# Tuning a nanobody against an FCP1 homology domain

The target was an FCP1 homology domain-containing protein from Burkholderiales.

Target sequence: MARVRLIVFDLDETLVHATEVALPCAHSFRIGPYFVYVRPFASDLIRFCASHFDMAVWSSSSERYVEIVTAELFGTSYPVAFSWAVSKCVQKVDPKSNGYVYIKDLRKALKHGYAADEIIMIDDSPEKLQRQPTRHLCLTEFTGDPCDTELLGVIERVKAMAEM

Starting nanobody, numbered sequentially rather than by an antibody scheme: QVQLQESGGGLVQPGGSLRLSCAASGRTISDYSMSWFRQAPGKEREFVAVAFELTGSTFYADSVQGRFTVSRDDAKNTVYLQMNSLKPEDTAVYYCAILELKNWGYKIKYWGQGTQVTVSS

Predicted starting complex, target first:
Amino acid sequence: MARVRLIVFDLDETLVHATEVALPCAHSFRIGPYFVYVRPFASDLIRFCASHFDMAVWSSSSERYVEIVTAELFGTSYPVAFSWAVSKCVQKVDPKSNGYVYIKDLRKALKHGYAADEIIMIDDSPEKLQRQPTRHLCLTEFTGDPCDTELLGVIERVKAMAEM
Amino acid sequence: QVQLQESGGGLVQPGGSLRLSCAASGRTISDYSMSWFRQAPGKEREFVAVAFELTGSTFYADSVQGRFTVSRDDAKNTVYLQMNSLKPEDTAVYYCAILELKNWGYKIKYWGQGTQVTVSS
């Protein structure tokens, strides 16, 4: 197995939760009508990963939204190899719902110098990583709970990967 | 069924040290990650430290990194928090917690009763 070189982060329901109705706890920042809540331990996870891996962002949201949230979470302190939005996803029709599934095919990172087996994708949606399911750290979705501890599990895993 | 009892809290001057203990009953802690949280008056409960079971590693909040050390003694079914260089801002009720791993994330399964730590001049 190749060593992990790149950690790719989803945004919504993984590192942040955005809602038009304010939650009882304090929001972290605003984007237009949205109150945005940063998941507990997100900054700790990013800081640890910055010391051991390359980082990138891939969300199935709009380019503008991804740009703003990436700037808030990573700023100028933590460079990302790419910050991709819905336009990089593969769109497929879901036969059950007759709607769309947006697939994050990790092979697209080859042009940035990363083979799929060098990548771990942190994402709450298993169907989005269906083409490389073994590269997916799947979390329970974040909905704004300030006591959420899900990312401690990811921190444990990326620490173990860094020691390989 | 499962009970977590913290002890070792008390009053200490700034710069002092305390060692908290958390004794578990009703279940062995060897299969679980063990964590410390704290709650200062008027504030939300916040993470302090975790001793991960799966990897054996530890992780700390930035505010305590380098001053606090979490450890465990599975034979005594106990987790410890060594607190050095204490500051007034460390004043809080300290809780231990058992974390259960579900998929790739941790959930808090059990909370302790809490022990008061007061750091004042």
């Amino acid at each position: 197995m190749a060593r992990v070189r790149l950690i790719v982060f989803d945004l919504d329901e993984t590192l942040v939760h955005a809602t038009e109705v304010a939650l009882p706890c304090a929001h972290s920042f605003r984007i237009g009508p949205y109150f945005v809540y940063v998941r507990p331990f997100a900054s700790d996870l990013i800081r640890f990963c910055a010391s051991h891996f390359d980082m990138a962002v891939w969300s199935s949201s709009s380019e503008r939204y991804v740009e703003i949230v990436t700037a808030e979470l990573f700023g100028t302190s933590y460079p990302v190899a790419f910050s991709w939005a819905v336009s990089k996803c593969v769109q497929k029709v879901d036969p059950k719902s007759n709607g769309y599934v947006y697939i994050k095919d990790l092979r697209k990172a080859l042009k940035h110098g990363y083979a799929a087996d060098e990548i771990i994708m942190i994402d709450d949606s298993p169907e989005k990583l269906q083409r490389q399911p073994t590269r997916h750290l799947c979390l329970t979705e974040f909905t704004g709970d300030p006591c959420d501890t899900e990312l401690l599990g990811v921190i444990e895993r990326v620490k173990a990967m860094a020691e390989m | 069924q499962v009970q977590l009892q913290e002890s070792g809290g008390g009053l200490v001057q700034p710069g002092g040290s305390l060692r908290l203990s958390c004794a578990a009953s009703g279940r062995t802690i060897s299969d679980y990650s063990m964590s410390w949280f704290r709650q200062a008056p008027g504030k939300e409960r916040e993470f302090v430290a975790v001793a991960f079971e799966l990897t054996g590693s530890t992780f700390y909040a930035d505010s305590v990194q380098g001053r606090f050390t979490v450890s465990r003694d599975d034979a005594k079914n106990t987790v410890y928090l060594q607190m050095n260089s204490l500051k007034p801002e460390d004043t809080a009720v300290y809780y231990c917690a058992i974390l259960e791993l579900k998929n790739w994330g941790y959930k808090i399964k059990y909370w302790g009763q809490g022990t008061q730590v007061t750091v004042s001049s």

Nothing here was measured; every structure and every effect on binding is a computed prediction.

## CDR2 and CDR3 along the target helix

The first mutant was Glu53Arg + Lys102Gln. In the binder's CDR2, Glu53 only grazed target Glu156, while Lys102 in CDR3 had no lasting contact. Predicted binding moved neither up nor down, so the starting design remained the parent. Both new side chains stayed on the sidelines, which probably explains the tie, although binder Trp104 gained a backbone hydrogen bond to target Val154.

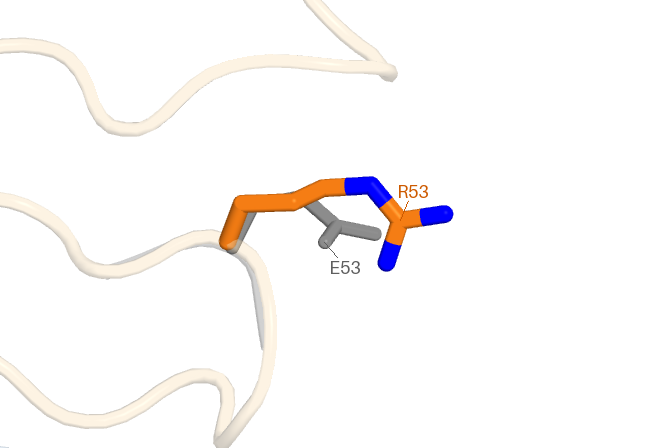
Glu53Arg, with the old side chain in gray and the new in orange; target residues, blue in other close-ups, are too distant to appear. Dashes in these pictures mark polar contacts in a single prediction; only those that persist from model to model count as bonds in the text.

Gly105Asn + Tyr106Asn changed two CDR3 neighbors. Gly105 brushed target Glu150 and Gly153. Tyr106 lay against the target helix at Leu152, Gly153 and Glu156, hydrogen-bonding to Glu156 and, through the backbone, to Thr149. The pair was predicted to impair binding severely. No reliable pose emerged, perhaps because Asn105 crowded the helix or polar Asn106 covered it poorly.

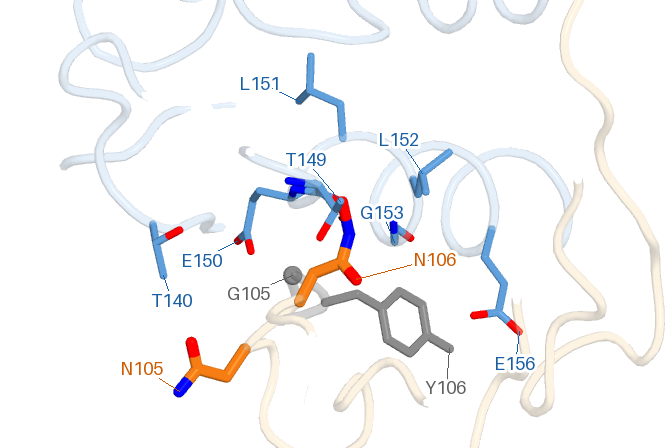
Gly105Asn + Tyr106Asn, near target Thr149, Glu150, Leu152, Gly153 and Glu156.

Phe52Met + Lys107Gly replaced a CDR2 ring resting on target Leu152 and Glu156, and a CDR3 lysine salt-bridged to target Glu150. In the model, this mutant badly underperformed the parent. It could not be placed with confidence. Glycine cannot form that bridge and tends to loosen loops, though methionine may share the blame.

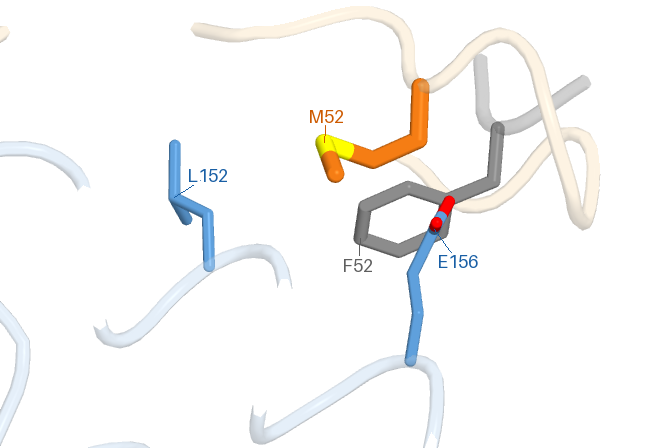
Phe52Met, beside target Leu152 and Glu156.

Trp104Phe + Tyr106Lys altered the helix-facing tyrosine along with Trp104, which leaned on target Leu137, Cys138 and Arg157. The computed binding outlook was strongly negative. With no dependable structure to inspect, one guess is that lysine put a charge against hydrophobic target Leu152; the smaller ring at 104 may also have fitted poorly.

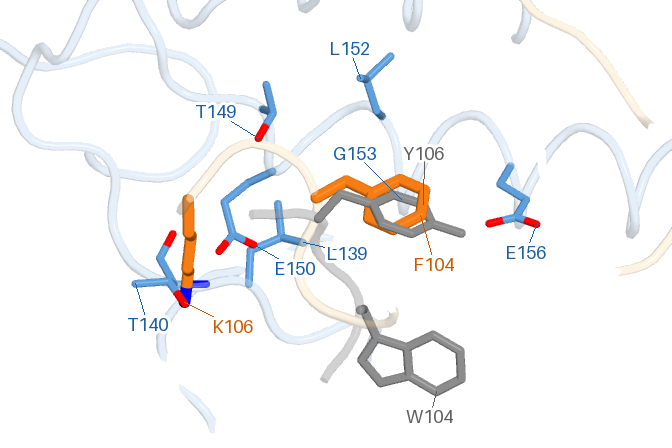
Trp104Phe + Tyr106Lys laid onto the parent's pose, with target Thr140, Thr149, Leu152 and Glu156.

Phe52Tyr + Leu54Phe added a hydroxyl to the ring on target Leu152 and enlarged Leu54, which made a backbone hydrogen bond to target Glu156. Predicted binding was far worse than the parent's. The model found no convincing arrangement, possibly because CDR2 had little room for extra bulk against the helix.

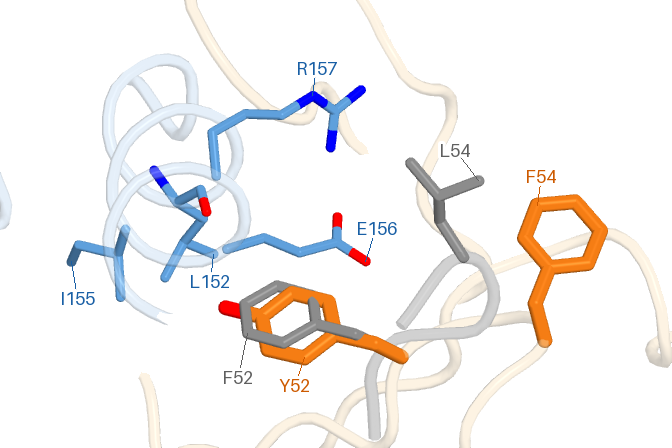
Phe52Tyr + Leu54Phe laid onto the parent's pose, with target Leu152, Ile155, Glu156 and Arg157.

Phe52Gln + Asn103Leu exchanged the same ring for an amide and replaced a CDR3 asparagine that skimmed target Cys138. The takeaway was that modelled binding deteriorated sharply. The pose was too uncertain to interpret. Polar glutamine may be a poor partner for target Leu152, but its effect cannot be separated from that of binder Leu103.

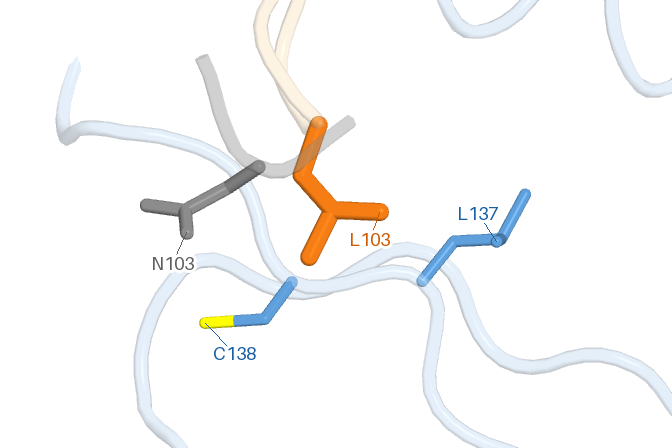
Asn103Leu laid onto the parent's pose, with target Leu137 and Cys138.

Phe52Leu + Glu53Arg put a smaller hydrophobic residue where the ring met target Leu152 and Glu156, and revisited the peripheral position 53. Per the model, binding moved upward, and this mutant became the parent.

Leu52 kept both contacts, while Arg53 hardly reached the target. Elsewhere, binder Val50 met target Leu152, and framework residues Phe37 and Arg45 settled onto target Cys147. Binder Asp62 escaped the like charge of target Asp44, although binder Phe47 lost target Leu152 and binder Thr58 lost its backbone hydrogen bond to target Lys159. Compact, branched leucine may have let the nanobody seat itself better. The earlier tie involving Glu53Arg points that way, but Phe52Leu was never tried alone.

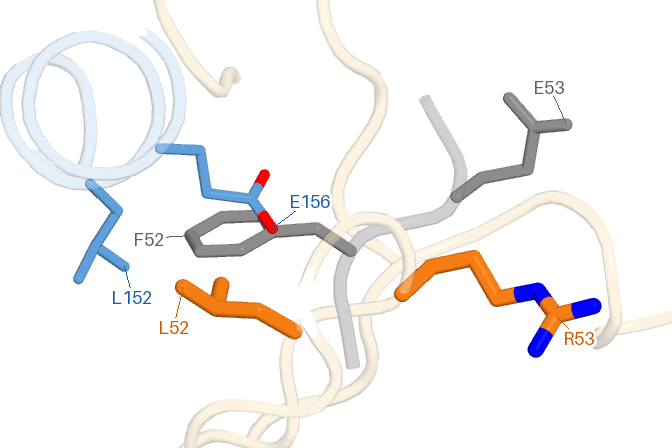
Phe52Leu + Glu53Arg, beside target Leu152 and Glu156.

## The CDR2 tip and target Glu156

Arg53Trp + Thr55Ser changed the marginal arginine and a threonine that held target Glu156 through packing and both backbone and side-chain hydrogen bonds. The pair had no appreciable effect on predicted binding and was not kept. Trp53 made no stable contact, while Ser55 preserved the threonine's interactions, suggesting that the hydroxyl mattered more than the methyl group.

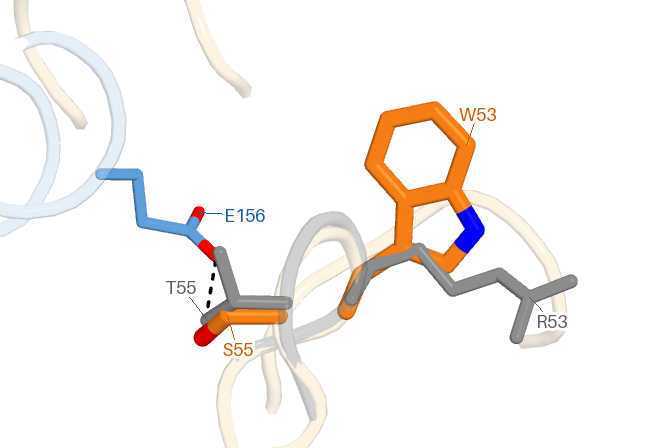
Arg53Trp + Thr55Ser, with target Glu156.

Leu54Asn replaced a leucine that now rested against target Glu156 as well as making a backbone hydrogen bond to it. The mutant matched the parent in the model, so leucine stayed. Asn54 also touched and hydrogen-bonded to Glu156, apparently an even trade.

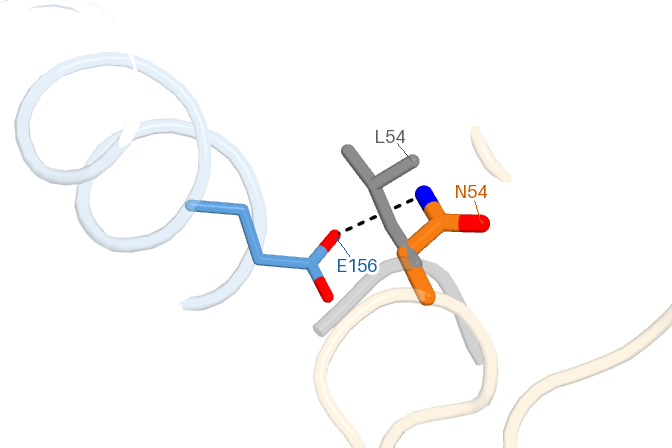
Leu54Asn, with target Glu156.

## CDR3 across the strand and helix

Trp104Asn + Tyr106Leu removed two aromatic side chains. Trp104 lay on target Leu137 and Arg157, with a backbone hydrogen bond to Val154. Tyr106 covered target Thr149, Leu152, Gly153 and Glu156. The predicted binding outlook was positive, and both mutations were carried forward.

Asn104 retained the tryptophan's contacts and added hydrogen bonds to target Arg157 and the backbone of Cys138 in the strand. Leu106 gave up target Glu156 but still covered Leu152 and Gly153, keeping the backbone hydrogen bonds to Thr149 and Glu150. Binder Thr55 and Lys107 also gained packing against target Lys159 and Glu150, respectively. An amide plausibly suits the strand's backbone, while leucine keeps the helix contact hydrophobic, as asparagine and lysine could not. Either mutation or both could account for the gain.

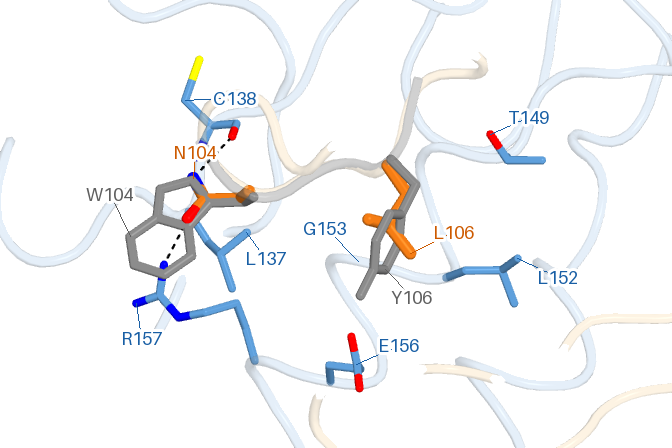
Trp104Asn + Tyr106Leu, among target Leu137, Cys138, Leu152, Gly153 and Arg157.

## The CDR2 flanks and nearby CDR1

Ser57Asp changed a serine that hydrogen-bonded to Lys159 on the target helix. Predicted binding was better than the parent's, and the mutant took its place. Asp57 formed a salt bridge with that lysine. The added charge attraction probably explains the improvement, which came despite binder Lys107 losing its packing against target Glu150.

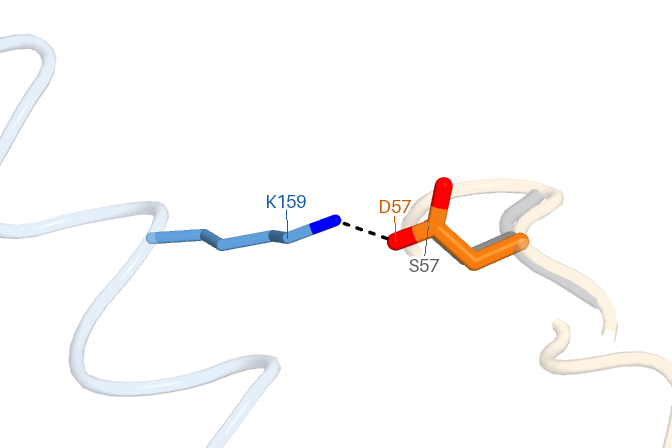
Ser57Asp, beside target Lys159.

Val50Ile added one carbon to a side chain touching target Leu152. Here, computed binding deteriorated steeply. Ile50 still reached that leucine, but binder Leu52 no longer did, suggesting that the extra bulk displaced a neighbor in a snug cluster.

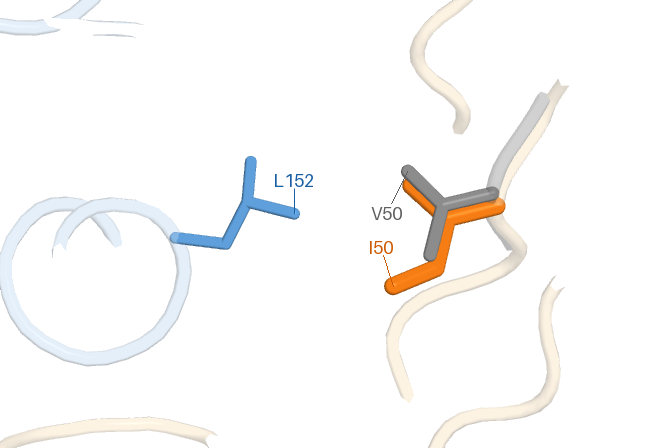
Val50Ile, beside target Leu152.

Ser33Arg + Leu54Ile involved two residues near target Glu156: CDR1's Ser33 just brushed it, while Leu54 supplied packing and a backbone hydrogen bond. Per the model, binding moved far downward. No trustworthy pose remained to explain why, though a long arginine could crowd the site, or beta-branched isoleucine could strain the CDR2 turn.

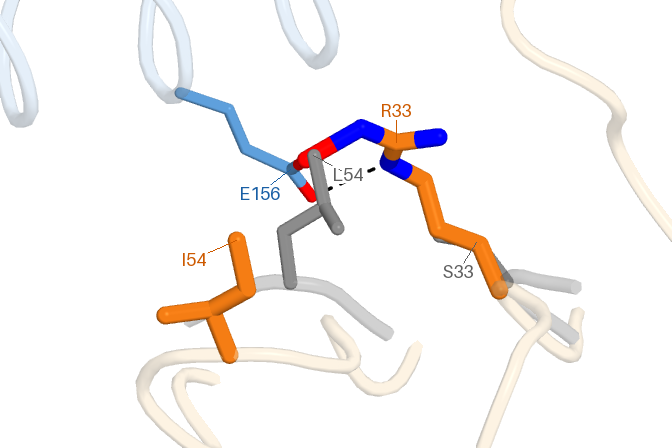
Ser33Arg + Leu54Ile, with target Glu156.

## Packing around target Thr149 and Leu152

Ile108Leu moved the branch point of a CDR3 side chain resting on target Thr149. It was predicted to impair binding greatly. Leu108 scarcely reached that threonine, the pose shifted, and binder Lys107 lost its packing against target Thr140. Since the two residues are isomers, shape appears to matter here beyond hydrophobicity.

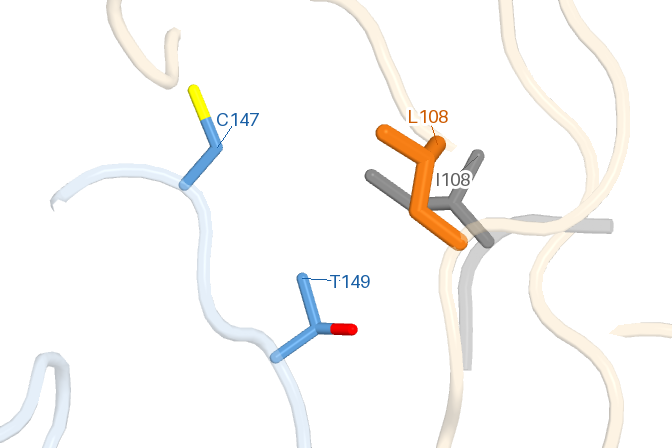
Ile108Leu, with target Cys147 and Thr149.

Leu52Trp + Leu106Met changed two leucines that shared target Leu152, the former also touching Glu156 and the latter Gly153. With these in place, the binder fell far short of the parent in the prediction. Its placement was unresolved. Oversized tryptophan would fit the idea of limited space at 52, but flexible methionine may have contributed.

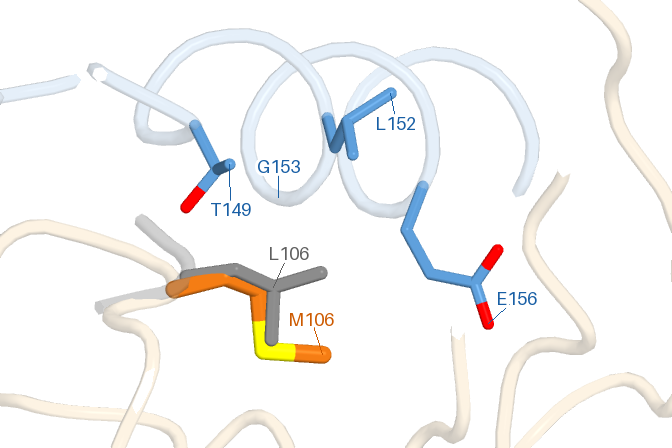
Leu106Met, with target Thr149, Leu152, Gly153 and Glu156.

## The whole interface

The best design carried Phe52Leu + Glu53Arg + Ser57Asp + Trp104Asn + Tyr106Leu. It was predicted to bind far better than the starting nanobody, with a confidently modelled interface.

Final sequence: QVQLQESGGGLVQPGGSLRLSCAASGRTISDYSMSWFRQAPGKEREFVAVALRLTGDTFYADSVQGRFTVSRDDAKNTVYLQMNSLKPEDTAVYYCAILELKNNGLKIKYWGQGTQVTVSS

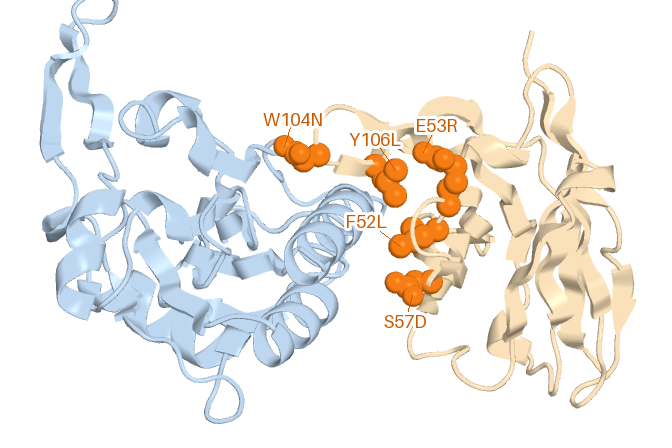
The final complex, with the target in pale blue, the binder in pale orange and the mutated side chains as orange spheres.

The predictions favored compact hydrophobic side chains around target Leu152: binder Val50, Leu52 and Leu106, alongside the unchanged Phe59. They also favored isoleucine at 108 against target Thr149. Framework contacts with target Phe41 and Cys147 extended this surface, though those binder residues were never varied.

Around that core, the model favored matched polar partners: binder Asp57 opposite target Lys159, Lys107 opposite target Glu150, a hydroxyl at 55 for target Glu156, and an amide at 104 for the backbone of target Cys138. Binder position 53 tolerated very different residues, and 54 accepted asparagine.

The clearest things to avoid were extra bulk at 50 and altered branching at 108. With less certainty, because those mutations came in pairs, the predictions also argued against large or polar residues at 52, asparagine or lysine at 106, and giving up Gly105 or Lys107.